Changing a minibinder against an Enterococcus PTS EIIA domain

Target, a PTS EIIA type-2 domain-containing protein from Enterococcus: MNDKLIQIFFDSSLTSKAEVFQLIAEQANPAKKEELYNLLQNRETVGSTLIAENIVLPHLESEAVLKSQVLFLKFRQEIDWGEQTGPVKLAIAIILKKQEEQAVKVAISQLTRTLADEEYLAELLLAEEPEAFNQLIRRKHE

Starting binder, 65 residues: MKKKIILGDIFKLYDEYKKQGKEEEFIELLKEFLDENEDINKDDAYFLFAIASFDDEKIYKKIMQ

Folding the sequences together gives this model.
Amino acid sequence: MNDKLIQIFFDSSLTSKAEVFQLIAEQANPAKKEELYNLLQNRETVGSTLIAENIVLPHLESEAVLKSQVLFLKFRQEIDWGEQTGPVKLAIAIILKKQEEQAVKVAISQLTRTLADEEYLAELLLAEEPEAFNQLIRRKHE
Amino acid sequence: MKKKIILGDIFKLYDEYKKQGKEEEFIELLKEFLDENEDINKDDAYFLFAIASFDDEKIYKKIMQ
């Protein structure tokens, strides 16, 4: 099992919001994939998770989550996220475990604050190579 | 049409309140500010700030309430 908080998927071949949510749910807990997928879908009914042009922040918190994680998903092709959100090039998925360890909570809180940095987000969108993308994320969060 | 909130400024102001032990007052003021300002996308500000407060259970629960 990978113990890293941050998982990076550069040049992902996923083509739909549903496929993205299936991947997020699988990462969170394969045994509870349907339940976790439904949580992601239910959040979408409340409103957009758009945090910048072409960037969304799908997120969930559940007793079914095995381990808190942050997924950086850079898509090979834009994904249609619906009329409210539009085309998506980057999804940053935040998966939260209930009763998580304090050090992990602090790391997630600190990471999330950086997502208010529009220049950082723009650099992530512009990165064309996996190593450059990885390095941007590492330098920002390590 | 909807305005995007500048969350960096919100985090800076929160940090100032937190230094004074007034973080709960800030959360109430933020909720009022967002309710009074239709131009700000409340979803962007609220959920991102909520997740950013994950390390402080008292504040996190208050935001999620």

The binder's third helix starts out against a largely nonpolar target patch that includes I51, L57, H59, I94 and T112. The following loop reaches target K105 and S109, while the first helix meets target R113 and A116. All structures and outcomes here are computed, and none has been tested experimentally. Changes always name binder residues, and each mutant is compared with the parent, the best design so far.

1. Q: Binder F11 touches target R113 and A116, F47 touches target T49, I51, L57 and H59, and L48 touches target T112 and L115. Does F11E/F47A/L48Q bind more tightly than the parent? A: No, predicted binding is far weaker. The mutant has no reliable placement, probably because three large nonpolar side chains disappear together.

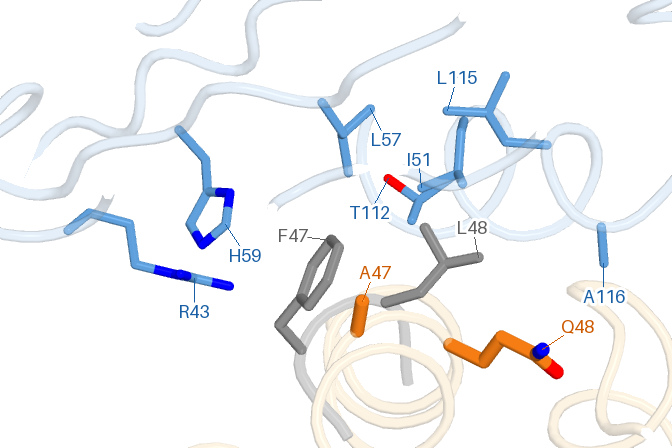
F47A and L48Q, laid onto the parent's pose near target L57, H59 and L115, with old side chains gray, new ones orange and target residues blue. Only one of the repeated predictions is pictured each time, with dashes for its possible hydrogen bonds; the discussion ignores those that don't recur across predictions.

2. Q: Binder I51 contacts target H59, I94 and T112, A52 meets target S109 and T112, and F54 lies among target L96, E100, K105 and I108. Should I51T/A52M/F54Y keep, gain or lose binding? A: It is likely to gain, and becomes the parent. The pose shifts: T51 leaves target H59, Y54 keeps target L96, K105 and I108, and M52 reaches target R113. Binder I6 and L7 pick up the target's T49 to I51 loop. Methionine's reach may help, but no change is isolated.

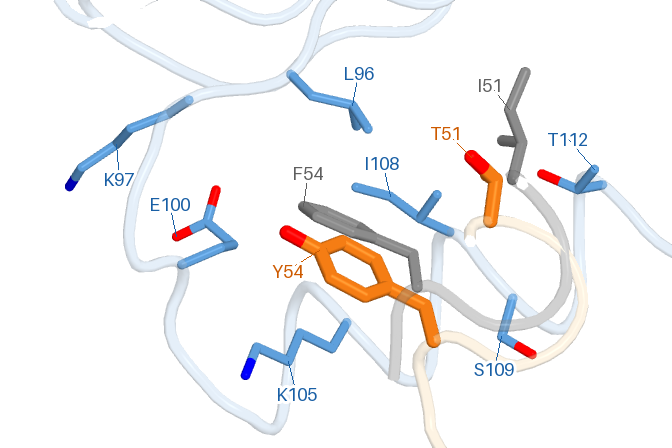
F54Y and I51T with target L96, K105, I108 and T112.

3. Q: Binder I10, D15 and Y46 have no lasting contact with the target. Would I10L/D15E/Y46L make the binder better? A: Probably, yes, and the mutant becomes the parent. E15 reaches target A116, and binder F11 gains target L57. Both leucines stay out of the interface, so any contribution from them is presumably indirect.

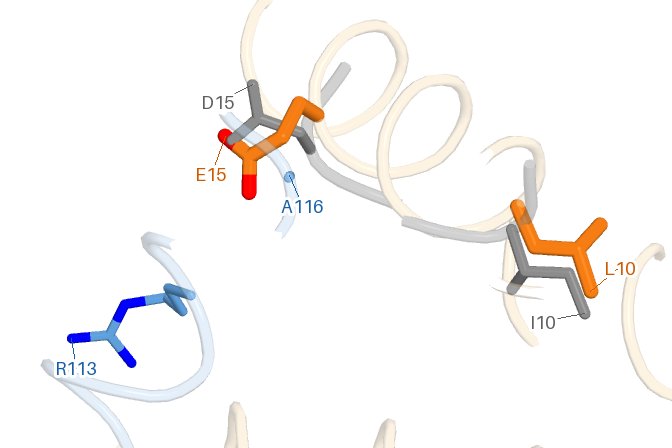
D15E and I10L with target R113 and A116.

4. Q: Binder F11 now nestles among target I51, L57, L115 and A116, and L48 rests against target L57 and H59. How is predicted binding affected by F11Y/L48N? A: Very negatively, with no dependable pose. Both changes bring polar groups to a greasy patch, where shedding water is likely to be costly. Either could be responsible.

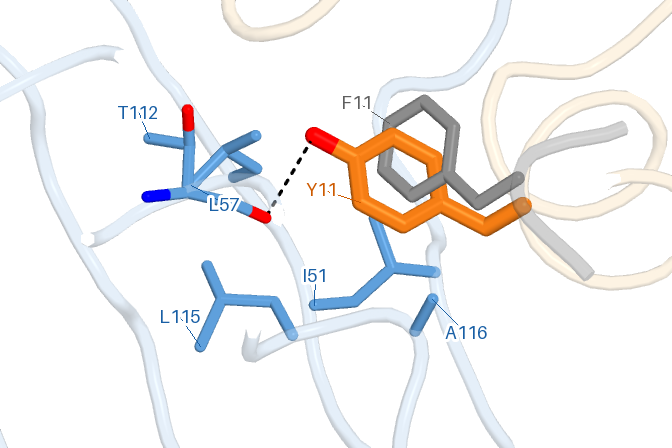
F11Y with target I51, L57, L115 and A116.

5. Q: Binder E15 touches only target A116. Does E15M leave the predicted affinity intact? A: No, it actually increases, and M15 is carried forward. It contacts both target A116 and R113, while binder D39 gains a backbone hydrogen bond with target S48. An uncharged, flexible chain plausibly suits alanine's methyl group and arginine's hydrocarbon stem.

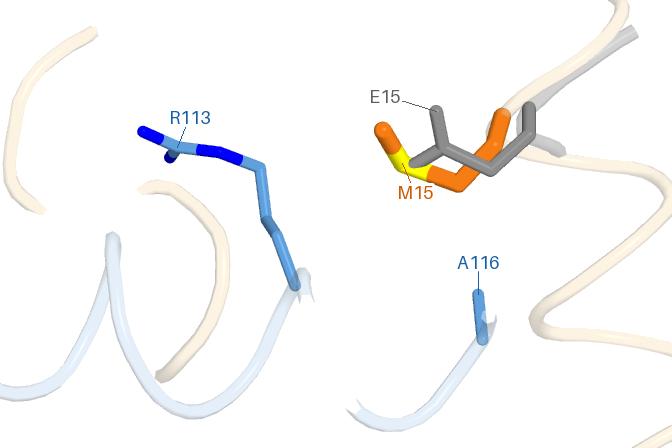
E15M with target R113 and A116.

6. Q: Binder L7 lies against target T49 and shares a backbone hydrogen bond with target L50, while G8 only grazes target L50 and I51. Is L7Y/G8L predicted to bind more tightly than the parent? A: No, more weakly. L8 reaches target A116, E118 and L121 and bonds to the backbone of target I51, but Y7 loses the L50 bond, and binder K12 and M15 leave target A116. The added bulk may displace the first helix.

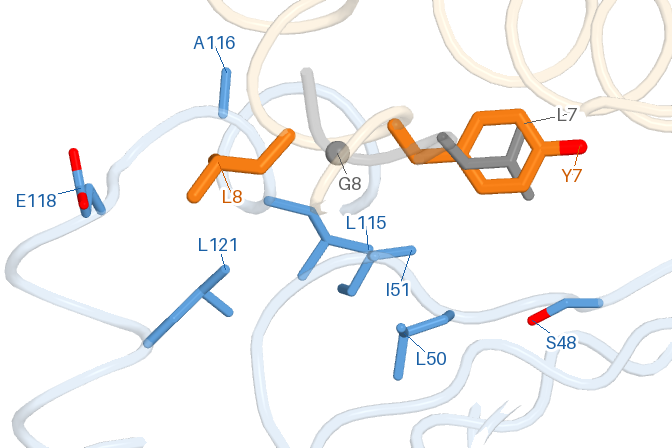
L7Y and G8L with target L50, I51, A116, E118 and L121.

7. Q: Binder D39 hydrogen-bonds with target S48 and Q84, and M52 rests against target T112 and R113. Is D39L/M52F expected to keep, gain or lose binding? A: It is likely to lose a great deal. F52 keeps methionine's partners, but L39 only skims the target, and binder D44 stops nestling against target H59. A loosened loop around position 39 could explain this, though the ring at 52 may also matter.

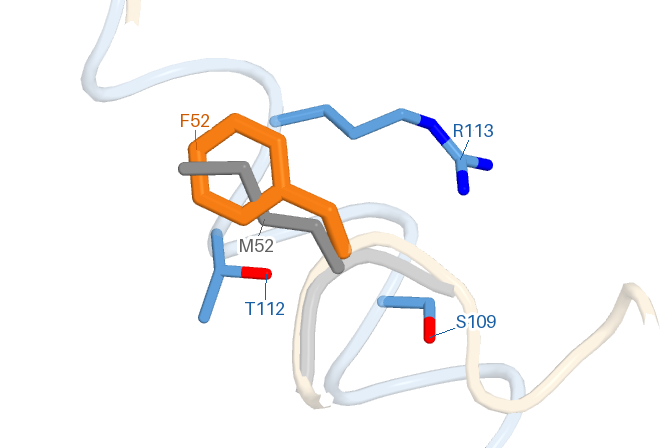
M52F with target S109, T112 and R113.

8. Q: Binder L7 meets target T49 and L50, whereas F49 makes no persistent target contact. Would L7Y/F49I make the binder better? A: Probably not; it looks worse. Y7 keeps both partners and I49 stays clear of the target, but binder D39 loses its bonds to target S48 and Q84. The cost may lie in these indirect adjustments.

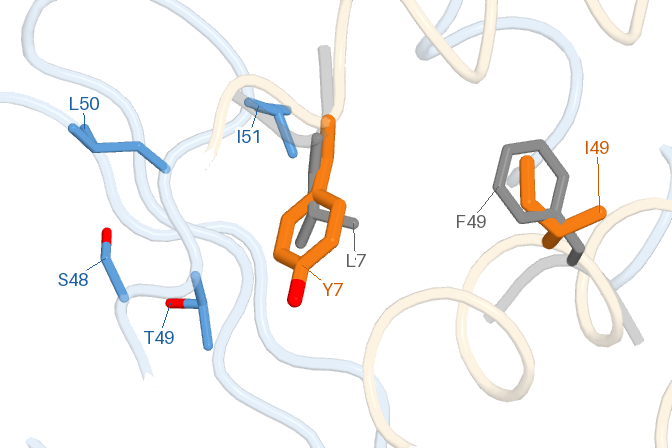
L7Y and F49I with target S48, T49, L50 and I51.

9. Q: Binder G8 just brushes target L50 and I51. How does G8L alone affect predicted binding? A: Negatively. L8 contacts target I51, A116, E118 and L121, but the pose shifts and binder I6 leaves target L50, I51 and A52. In this parent, making room for leucine seems to cost more than its contacts return.

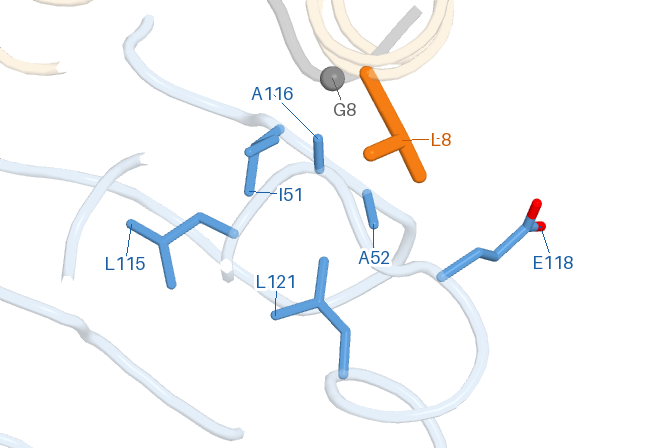
G8L with target I51, A116, E118 and L121.

10. Q: Binder L7 sits against target T49 and L50, and K58, in the fourth helix, has no regular target partner. Does L7Y/K58E leave the predicted affinity intact? A: No, it drops sharply. Y7 adds target I51, while binder F11 loses that residue and D39 loses target S48. Tyrosine may compete with F11 for space. E58 stays off the target, so contacts cannot explain its part.

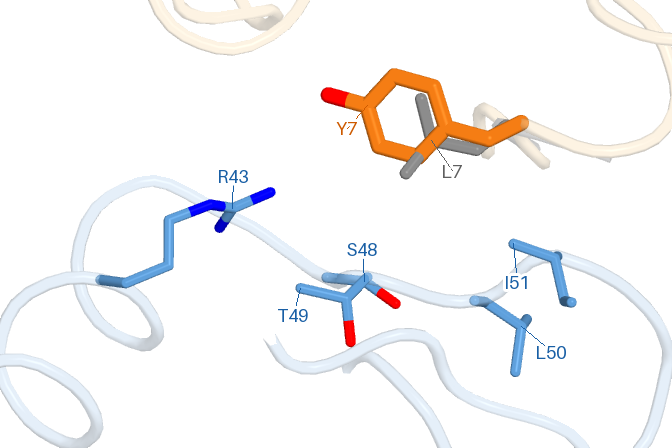
L7Y with target S48, T49, L50 and I51.

11. Q: Binder L7 meets target T49 and L50, L13 has no stable target contact, and M15 covers target R113 and A116. Does L7Y/L13M/M15E bind more tightly than the parent? A: No, computed binding is much weaker. E15 forms a salt bridge with target R113, but Y7 touches only target I51, which binder I6 and F11 both lose. M13 stays away from the target. The charge pair apparently cannot make up for the disturbed packing.

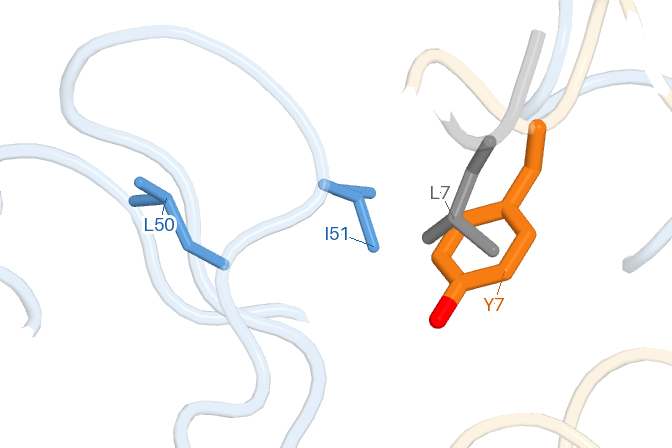
L7Y near target L50 and I51, with the parent laid onto the mutant's pose.

12. Q: Binder L7 and G8 border the target's T49 to I51 loop, and M15 touches target R113 and A116. Should L7Y/G8L/M15E keep, gain or lose binding? A: It is likely to lose heavily, and no convincing pose emerges. It fares worse than L7Y/G8L, which fits the earlier preference for methionine over glutamate at 15.

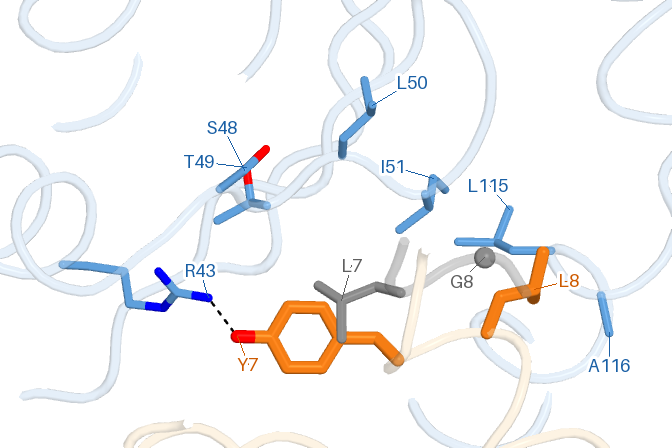
L7Y and G8L with target T49, L50, I51 and A116.

13. Q: Binder L7 and G8 lie beside that same target loop, while K58 is outside the interface. Would L7Y/G8L/K58E make the binder better? A: Probably not; it looks far worse. L8 reaches target A52, A116, E118 and L121, but Y7 loses its bond to target L50, and binder D39 releases target S48 and Q84. Adding K58E deepens the loss seen with L7Y/G8L, although E58 shows no contact that explains why.

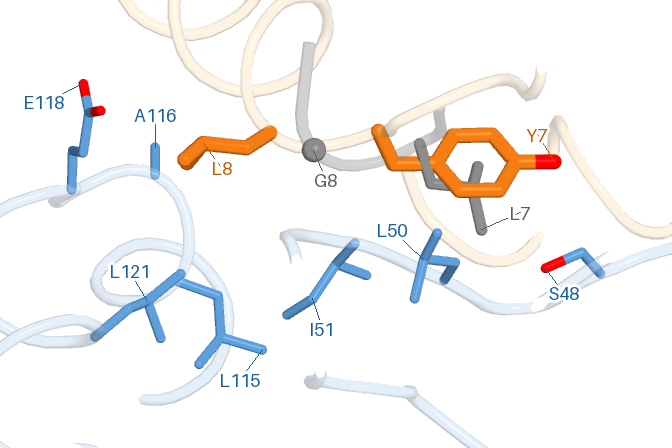
G8L and L7Y with target L50, I51, A116, E118 and L121.

14. Q: Binder D44 nestles against target R43 and H59, with a salt bridge to the first and a hydrogen bond to the second. How is predicted binding affected by D44E? A: Very negatively. E44 keeps both bonds, but its packing moves from target H59 to V46. Binder D39 loses target S48 and Q84, and Y54 loses its bond to target Q102. One extra methylene seems enough to upset the surrounding fit.

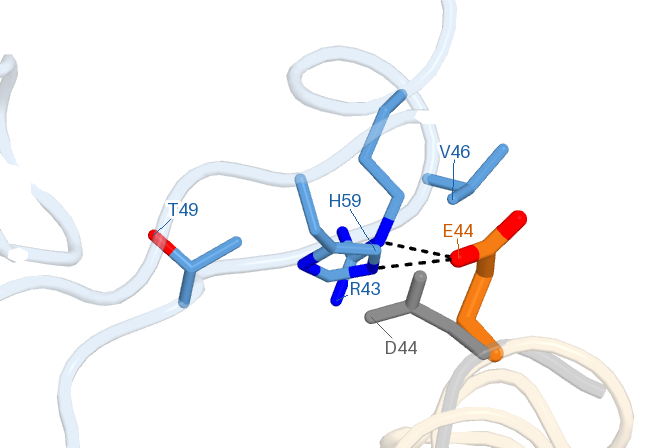
D44E with target R43, V46 and H59.

15. Q: Binder M15 contacts target R113 and A116, D39 bonds to target S48 and Q84, and M52 contacts target T112 and R113. Does M15Y/D39H/M52D leave the predicted affinity intact? A: No, it falls steeply, and the binder cannot be placed with confidence. Losing both methionines beside target R113 is a plausible cause, but the three changes cannot be separated.

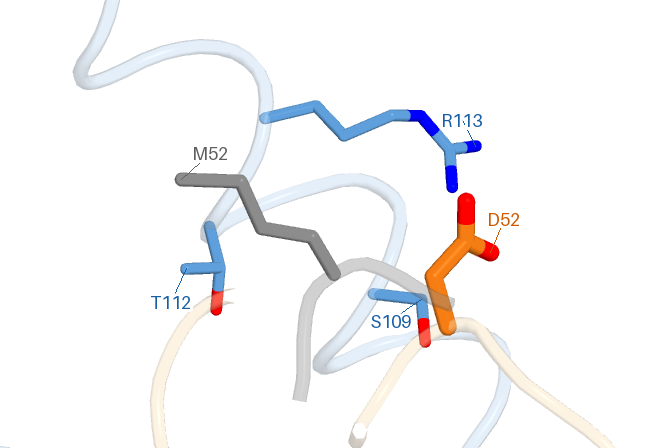
M52D, laid onto the parent's pose, with target S109, T112 and R113.

16. Q: Binder G8 lightly touches target L50 and I51, and F49 makes no lasting target contact. Is G8L/F49I predicted to bind more tightly than the parent? A: Yes, and both changes are kept. L8 contacts target I51, A116, E118 and L121 and bonds to the I51 backbone. Binder I6 leaves the target loop, but L7 gains target I51 and N41 bonds to the backbone of target V46. Since G8L alone is worse, F49I makes the difference here. I49 stays off the target, so it may repack the binder to accommodate L8, though the contacts do not establish this.

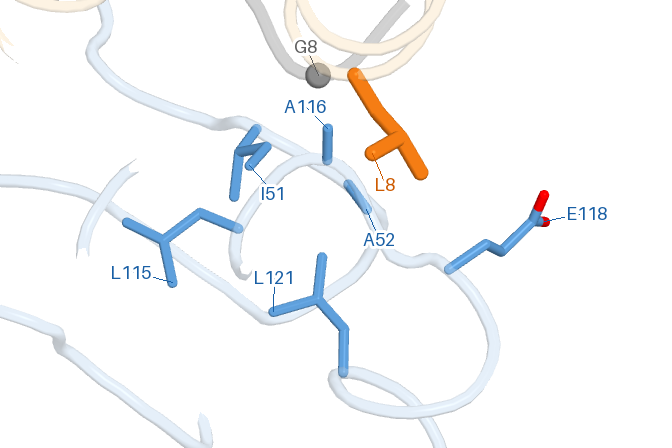
G8L with target I51, A116, E118 and L121.

The best design carries G8L/I10L/D15M/Y46L/F49I/I51T/A52M/F54Y. It is predicted to bind far better than the start, with a confidently modelled interface.

Final binder: MKKKIILLDLFKLYMEYKKQGKEEEFIELLKEFLDENEDINKDDALFLIATMSYDDEKIYKKIMQ

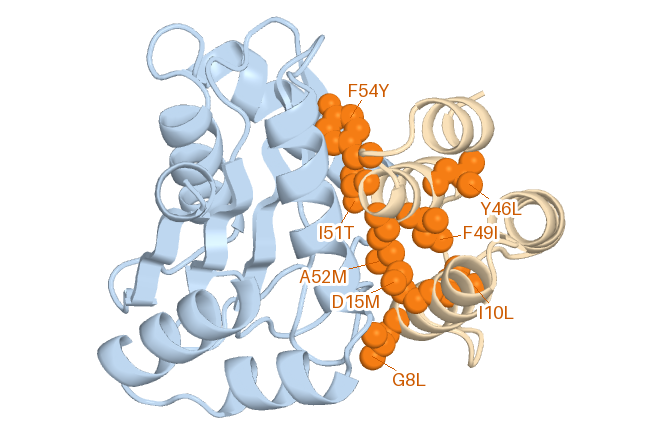
The final complex, with the target pale blue, the binder pale orange and side chains that differ from the start as orange spheres.

The predictions favor a nonpolar center, with binder F11 and L48 against target L57 and its neighbors, and F47 against target H59 and L96. They favor leucine at 7, and leucine at 8, reaching target A116 and L121, when isoleucine occupies 49. Methionine is preferred to glutamate at 15, beside target R113 and A116, and the short aspartate is preferred at 44, between target R43 and H59. Binder T51 and M52 against target T112, and Y54 against target L96, K105 and I108, are supported as a group.

The predictions argue against polar replacements at 11 and 48, and against lengthening D44. Every mutant with tyrosine at 7, glutamate at 58 or a replacement at 39 also fares worse, though none of these is tested alone. Extra contacts appear to help only when the rest of the binder can accommodate them.